Designing a minibinder against a bacterial SRPBCC domain-containing protein

The target is a bacterial SRPBCC domain-containing protein: MDKIIHLTVHLQCSPHRAYEMFSVNKLLESWLVPVAEVEPTPGGRYELFWEPHDRENNSTIGCRVTAAAPDQLLAFEWRSPKQYKHFANQADPLTHVAVCFIPDQGGTDVHLIHSGWRSSAEWEQARQWQEQAWSGALEELVKRINSG

The starting binder is: MRRRLRRLARRAKKIIRRILRRPNSPKVRFFFEAVELLVDTSLDDIANGDDSSIQVFEHGYQVLQVFAKRYPSDDARELYNLLREFREVVRRR

Here is the predicted structure of the unmutated complex.
């Protein structure tokens, strides 16, 4: 089986709102990243900038949306932070994310699946770091949505 | 090779349609609908030599891997094995 990151959170909002939290630039900027430049259609940009004045580092510059079904599924390429870029961002294909939005009890179960990780020790360090980063980001999303 | 890929694609889509025709819990249904969205067209494209859809197929394969583990069934296992075989044939090209 492939090595993957699989995280699930429950959002007390519609699948439409949950989808917007991953696809609308101003909403992405409220929980995930300072600057988002996303076009949520296949082939569109999925570019997120944690350091807006240094766009080449700690960003997903050059990443594209690979699949989009509004309110159901959004998938895109990913680039790793500066400390991993020399192997992770040189890989073809890049690591990649699929986000599934499943209605559940008046809210939405969000499944984040990040795959494409290779098996070397340095790749495993990058995967573990990314899993912790996603976990922290998703906890902030849950707090933003579910706390009212 | 194309003939083998087309045969695998047809079998996989047949299993997905069989699953979706049955009563399923809402979560299981949405899971397999997500898999269908990712693989229905991409399997055909790849089997006909259009490799531009490989990343979309990979998304579908990884979604299925996650949900076949969480919601095991004979059909999910059969589908996973077919997509794994398809993937391996493509990778060896």
């Amino acid at each position: 089986m492939d090595k993957i990151i699989h995280l699930t959170v429950h959002l007390q909002c519609s699948p439409h709102r949950a989808y917007e939290m991953f696809s609308v630039n101003k909403l992405l900027e409220s929980w995930l990243v300072p600057v988002a430049e996303v076009e949520p259609t296949p082939g569109g940009r999925y570019e997120l900038f944690w350091e807006p004045h240094d766009r080449e580092n700690n960003s997903t510059i050059g990443c594209r949306v690979t699949a989009a079904a509004p309110d159901q599924l959004l998938a895109f390429e990913w680039r790793s932070p500066k400390q991993y870029k020399h192997f992770a961002n040189q890989a073809d294909p890049l690591t990649h994310v699929a986000v599934c939005f499943i209605p559940d009890q008046g809210g939405t179960d969000v499944h984040l699946i990040h795959s494409g990780w290779r098996s070397s020790a340095e790749w495993e360090q990058a995967r573990q770091w990314q899993e912790q980063a996603w976990s922290g980001a998703l906890e902030e999303l849950v707090k933003r949505i579910n706390s009212g | 090779m194309r003939r083998r890929l087309r045969r695998l694609a047809r079998r996989a889509k047949k299993i997905i349609r069989r699953i979706l025709r049955r009563p399923n819990s809402p979560k299981v249904r949405f899971f397999f609908e997500a898999v269908e969205l990712l693989v229905d067209t991409s399997l055909d494209d790849i089997a006909n030599g259009d490799d531009s859809s490989i990343q979309v197929f990979e998304h579908g394969y990884q979604v299925l891997q996650v949900f076949a583990k969480r919601y095991p069934s004979d059909d999910a296992r059969e589908l996973y094995n077919l997509l794994r075989e398809f993937r391996e044939v493509v990778r060896r090209r």

All structures and binding outcomes here are computed predictions, not measurements.

Q: Is R87P positive, negative or null for predicted affinity?

A: Strongly negative. Binder Arg87 forms a salt bridge with target Asp2, and with proline the binder has no reliable placement. Proline probably disrupts helix 4 besides removing the charge. The starting design remains the baseline.

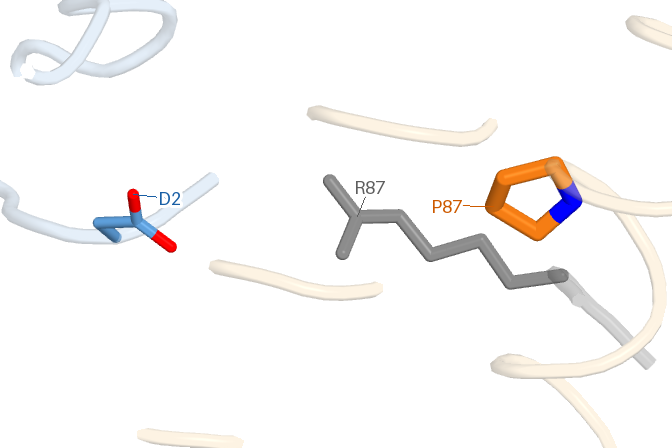
R87P near target Asp2, with the old side chain gray, the new one orange and target residues blue. In every panel, a dashed line is a polar contact in that particular model; the description keeps to bonds found in a majority of the models.

Q: What's the binding verdict on Y80M?

A: Unfavorable: weaker predicted binding. Tyr80 in helix 4 only grazes target Met1, and methionine finds no lasting contact. Binder Gln65 also loses target Met1 and the Asp2 backbone, so the ring may support those contacts indirectly.

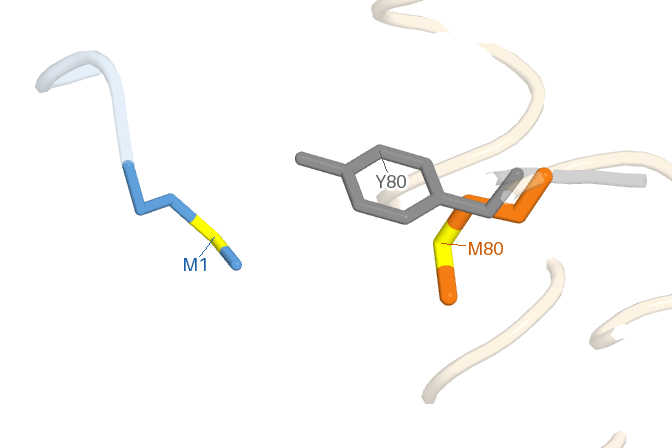
Y80M near target Met1.

Q: Do L37I and Q65R give tighter, looser or the same binding?

A: Tighter, as modelled. In helix 2, Leu37 skims target Ala69 and Gln72, whereas isoleucine packs against Ala69. In helix 3, Arg65 keeps glutamine's contacts with target Met1 and the Asp2 backbone. Better nonpolar packing may explain the gain, but neither replacement is isolated. Both enter the baseline.

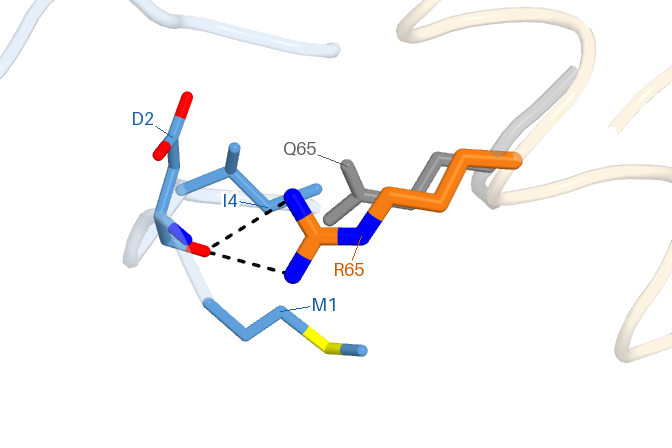
Q65R near target Met1, Asp2 and Ile4.

Q: Are P26R and H59T together positive, negative or null for affinity?

A: Positive, by prediction. Binder Arg26 reaches target Pro103, where proline had no stable partner. Binder Thr59 trades histidine's hydrogen bond to target Thr66 for bonds to His96 and Ser115, suggesting that a small hydroxyl side chain suits these strands. Either replacement could be responsible, and both are kept.

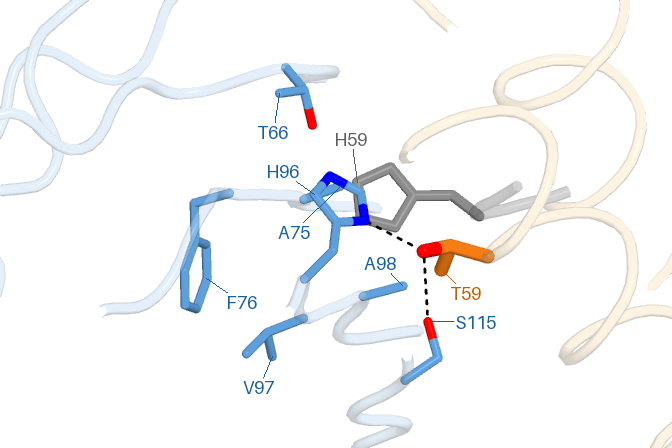
H59T near target Thr66, His96, Ala98 and Ser115.

Q: What's the verdict on R26F with F30Y?

A: Unfavorable: binding is expected to weaken. Binder position 26 still meets target Pro103, and position 30 still meets Gln72, Ile102 and Pro103. These unchanged partners leave the decline unexplained.

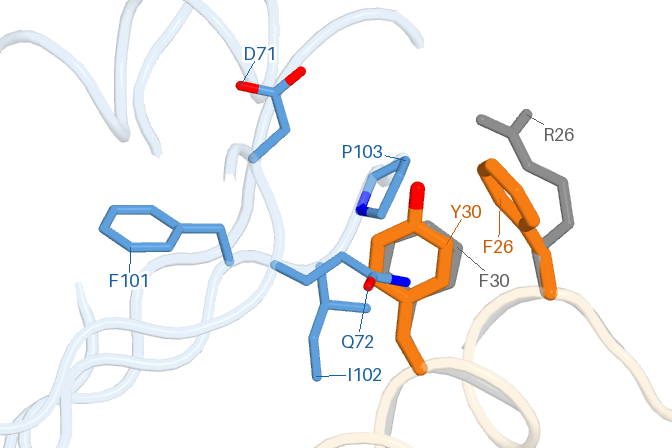
R26F and F30Y near target Gln72, Ile102 and Pro103.

Q: Does F31S make binding tighter, looser or the same?

A: Tighter in the prediction. Binder Phe31 lies against target Ile102 and His111, while serine only brushes Ile102. However, binder Phe67 now reaches target His111, and binder Ala34 meets target Cys100. Removing the bulky ring may let its neighbors settle. F31S joins the baseline.

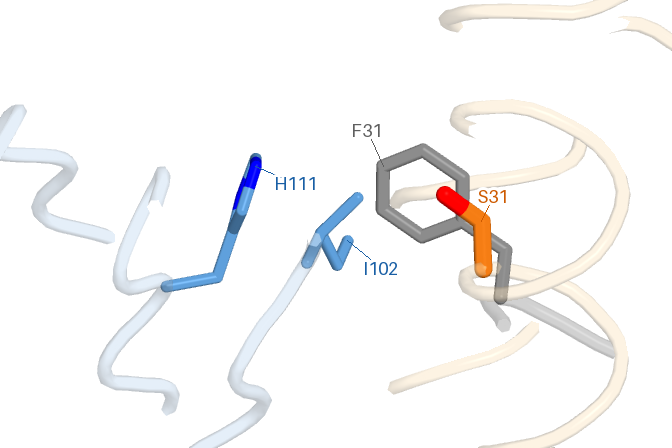
F31S near target Ile102 and His111.

Q: How do F30R and V66I rate for affinity: positive, negative or null?

A: Strongly negative, as computed. Binder position 30 abandons target Ile102 and Pro103 for salt bridges with Asp104 and Asp109. Binder position 66 moves from target His6 and Ile113 to Ile4, and the whole binder shifts. The new charge pairs apparently cannot make up for the disturbed packing.

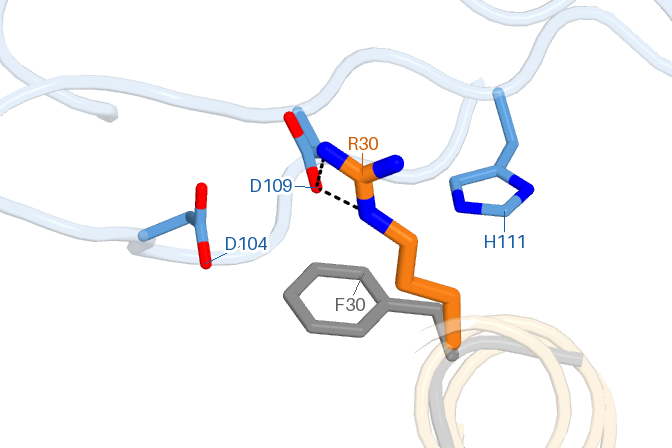
F30R near target Asp104 and Asp109, with the old binder overlaid on the new pose.

Q: What's the binding verdict on Q55Y with R87M?

A: Indifferent: no real predicted change, so the baseline stands. Binder Tyr55 keeps target Pro93 and His96, adds Thr66, and hydrogen-bonds to Glu77 instead of the Leu94 backbone. Binder Met87 loses the salt bridge to target Asp2. The effects may cancel, or both may be small. Losing that bridge alone seems unlikely to explain R87P.

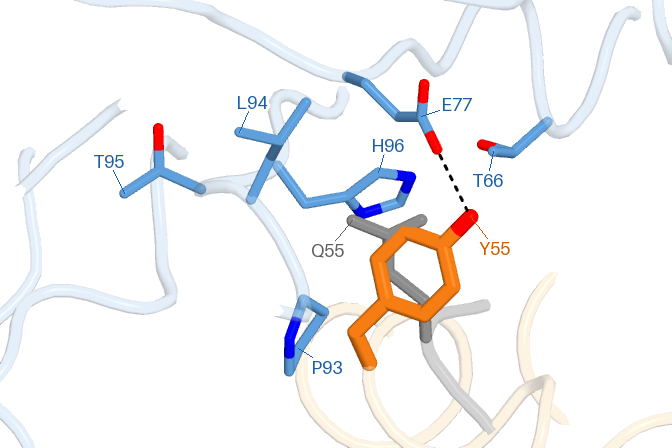
Q55Y near target Thr66, Glu77, Pro93 and His96.

Q: Is binding tighter, looser or the same with F30R alone?

A: Looser, by prediction. Arginine again exchanges packing on target Ile102 and Pro103 for Asp104 and Asp109, shifting the binder. The phenyl ring seems to hold helix 2 on that nonpolar patch. The milder decline suggests that V66I added harm in the earlier pair.

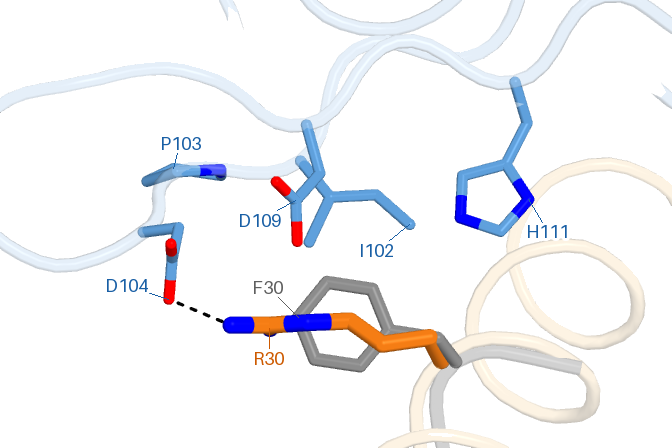
F30R near target Ile102, Pro103, Asp104 and Asp109, with the old binder overlaid on the new pose.

Q: Are A34V and I37V positive, negative or null for predicted affinity?

A: Negative. Binder position 34 moves from target Cys100 to His111, while the shorter Val37 keeps target Leu73 but loses Ala69. Valine may be awkwardly branched at the first site or too short at the second.

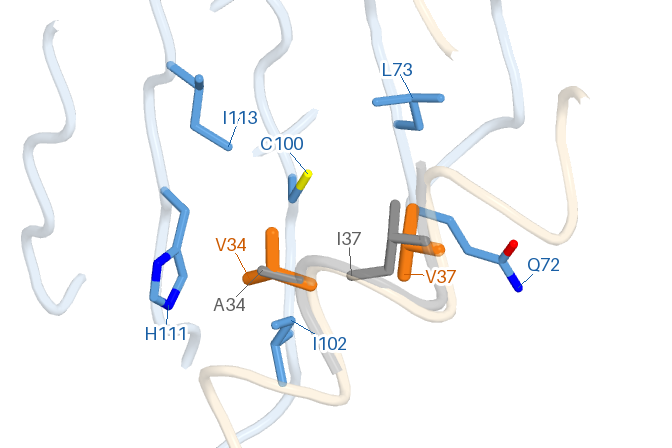
A34V and I37V near target Leu73, Cys100 and His111, with the old binder overlaid on the new pose.

Q: What's the verdict on K27Y with R65E?

A: Very unfavorable: much weaker predicted binding. Binder Lys27 pairs with target Asp104 and Asp109, but the variant docks differently, placing Tyr27 by target Glu77 and His96. Binder Glu65 loses arginine's hydrogen bond to the target Asp2 backbone. Both replacements remove positive charge near acidic residues, a plausible cause.

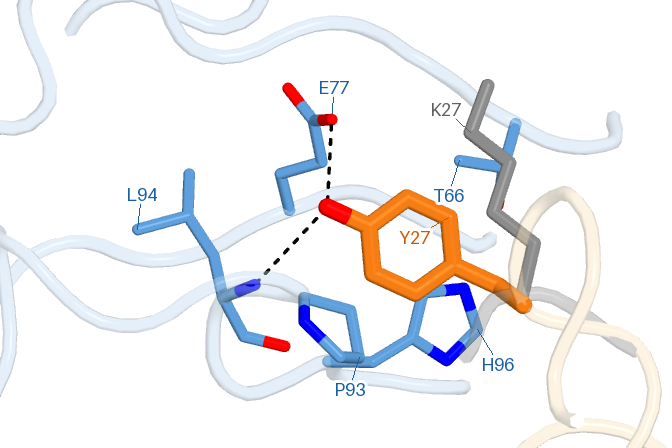
K27Y near target Glu77, Leu94 and His96, with the old binder overlaid on the new pose.

Q: Do A34L and I37Y give tighter, looser or the same binding?

A: About the same, as modelled. Binder Leu34 keeps target Cys100 and adds Gln72. Binder Tyr37 keeps target Ala69 and Leu73 and hydrogen-bonds to the Ala68 backbone. Losses elsewhere, including binder Glu33's bond to target Gln72, may offset this. Neither replacement is kept.

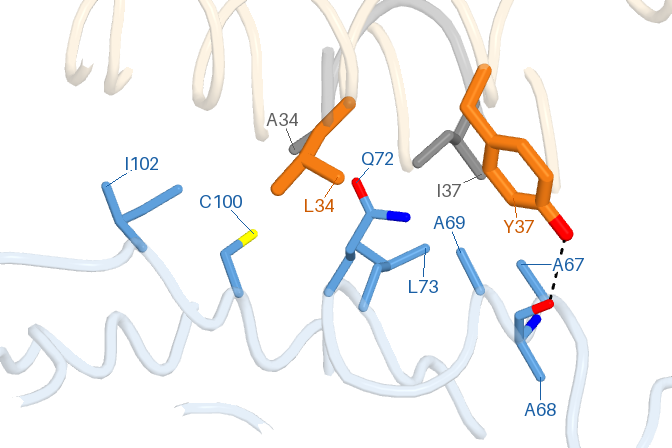
A34L and I37Y near target Ala68, Ala69, Gln72, Leu73 and Cys100.

Q: How do A34L and I37M rate: positive, negative or null?

A: Negative for computed affinity. Binder Met37 leaves target Ala69 and Leu73 for Gln72, Cys100 and Ile102. Binder Leu34 spreads onto target Ile102 and His111, and the pose moves. Only position 37 differs from the previous variant, so alongside Leu34, methionine appears to hold the site less well than tyrosine.

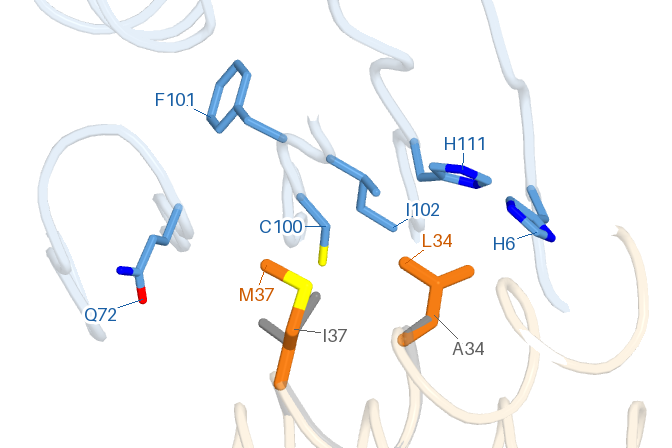
A34L and I37M near target Gln72, Cys100 and Ile102, with the old binder overlaid on the new pose.

Q: What's the binding verdict on K27Q with I37L?

A: Very unfavorable: binding is expected to weaken greatly. Neutral Gln27 loses lysine's salt bridges to target Asp104 and Asp109. Binder Leu37 leaves target Ala69 and Leu73 for Gln72 and Cys100 as the binder slides. Helix 2 probably loses two footholds at once.

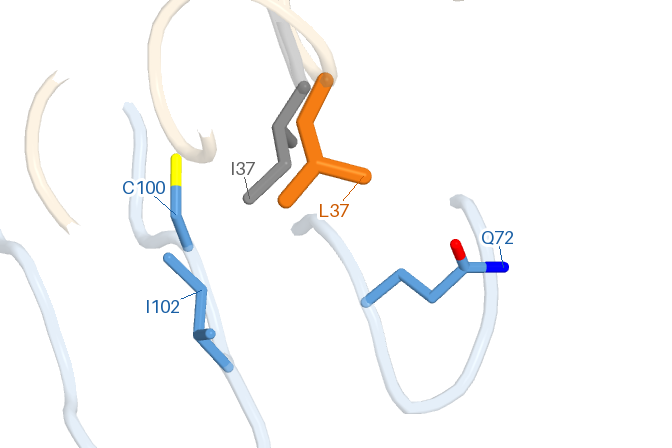
I37L near target Gln72, Cys100 and Ile102, with the old binder overlaid on the new pose.

Q: Is binding tighter, looser or the same with Q62K and V63L?

A: Much looser, by prediction. Binder Lys62 turns a hydrogen bond with target Asp2 into a salt bridge but loses Ser115. Binder Leu63 adds target His6 to Ile113. The binder shifts, and its Arg26 and Lys27 lose packing, perhaps because the longer side chains crowd helix 3 against the sheet.

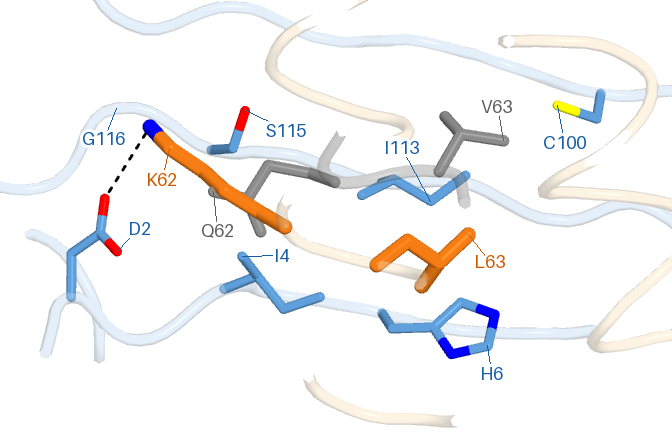
Q62K and V63L near target Asp2, His6, Ile113 and Ser115.

Q: Are T59L and Q62M positive, negative or null for predicted affinity?

A: Null, so the baseline stays. Binder Leu59 gives up a hydrogen bond to target His96 but packs against His96, Val97 and Ala98. Binder Met62 lies against target Asp2, Ile4 and Ser115 without glutamine's hydrogen bond. Packing can apparently substitute for these polar contacts.

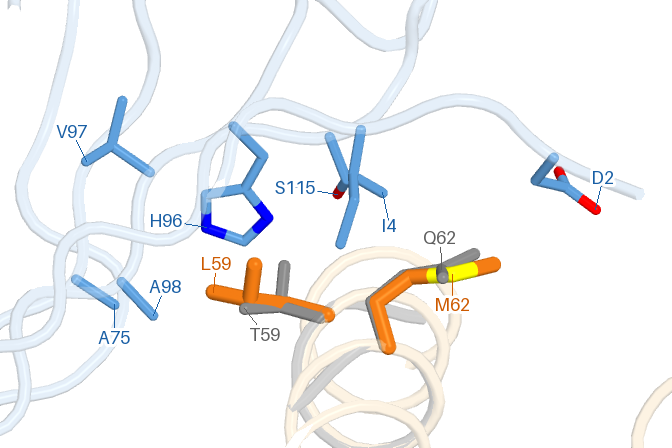
T59L and Q62M near target Asp2, Ile4, His96 and Ala98.

Q: What's the verdict on I37T with L38E?

A: Very unfavorable: much weaker modelled binding. Binder Ile37 and Leu38 both cover target Leu73. Threonine makes no lasting contact, and glutamate meets target Ala67 instead. Polar side chains probably suit this greasy patch poorly.

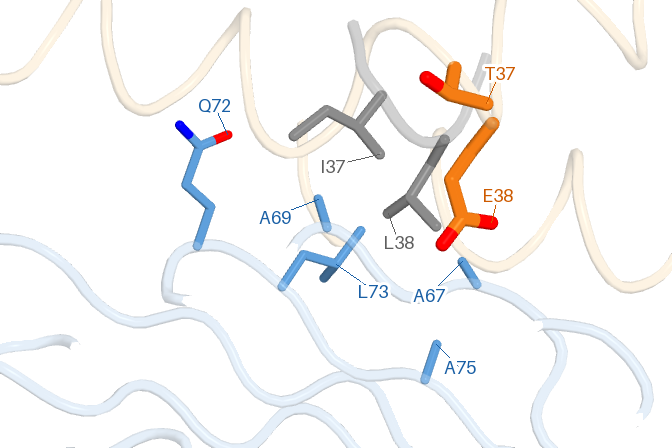
I37T and L38E near target Ala67, Ala69 and Leu73.

Q: Does V63F make binding tighter, looser or the same?

A: Looser, as computed. Binder Val63 touches target Ile113, and phenylalanine adds Ala98, Cys100 and His111. Yet binder Gln62, Arg65 and Val66 lose contacts with target Ser115, Asp2 and Ile113, respectively. The ring seems to gain its contacts by displacing its neighbors.

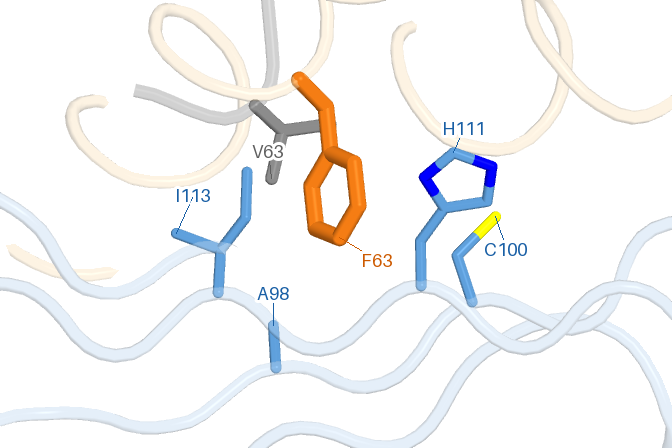
V63F near target Ala98, Cys100, His111 and Ile113.

The best design carries P26R, F31S, L37I, H59T and Q65R, and is predicted to bind far better than the start: MRRRLRRLARRAKKIIRRILRRPNSRKVRFSFEAVEILVDTSLDDIANGDDSSIQVFETGYQVLRVFAKRYPSDDARELYNLLREFREVVRRR

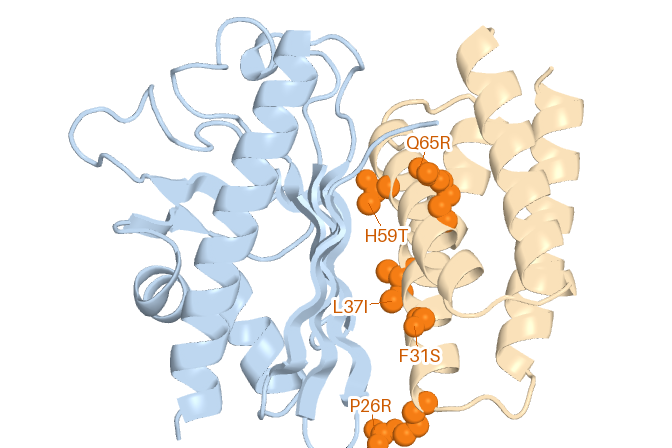
The final complex, with the target pale blue, the binder pale orange and side chains that differ from the start as orange spheres.

The predictions favor an interface carried by binder helices 2 and 3. On helix 2, they favor positive Lys27 beside target Asp104 and Asp109, Phe30 on target Ile102 and Pro103 with binder Arg26 alongside, and a small residue at 31. Nonpolar Ile37 and Leu38 cover the target's Ala69 and Leu73 patch. Alanine suffices at binder position 34, although leucine is tolerated together with Tyr37.

On helix 3, they favor compact valines at 63 and 66 over target Ile113, with Phe67 on target His111 and Arg65 at the target Asp2 backbone. Binder positions 55, 59 and 62 appear more flexible, accepting either hydrogen bonding or added packing in the combinations tried.

The predictions argue against proline at binder position 87, methionine at 80, added bulk at 31 or 63, and a polar pair at 37 and 38. They also disfavor variants that remove the charge at 27 or gain salt bridges at the expense of established packing.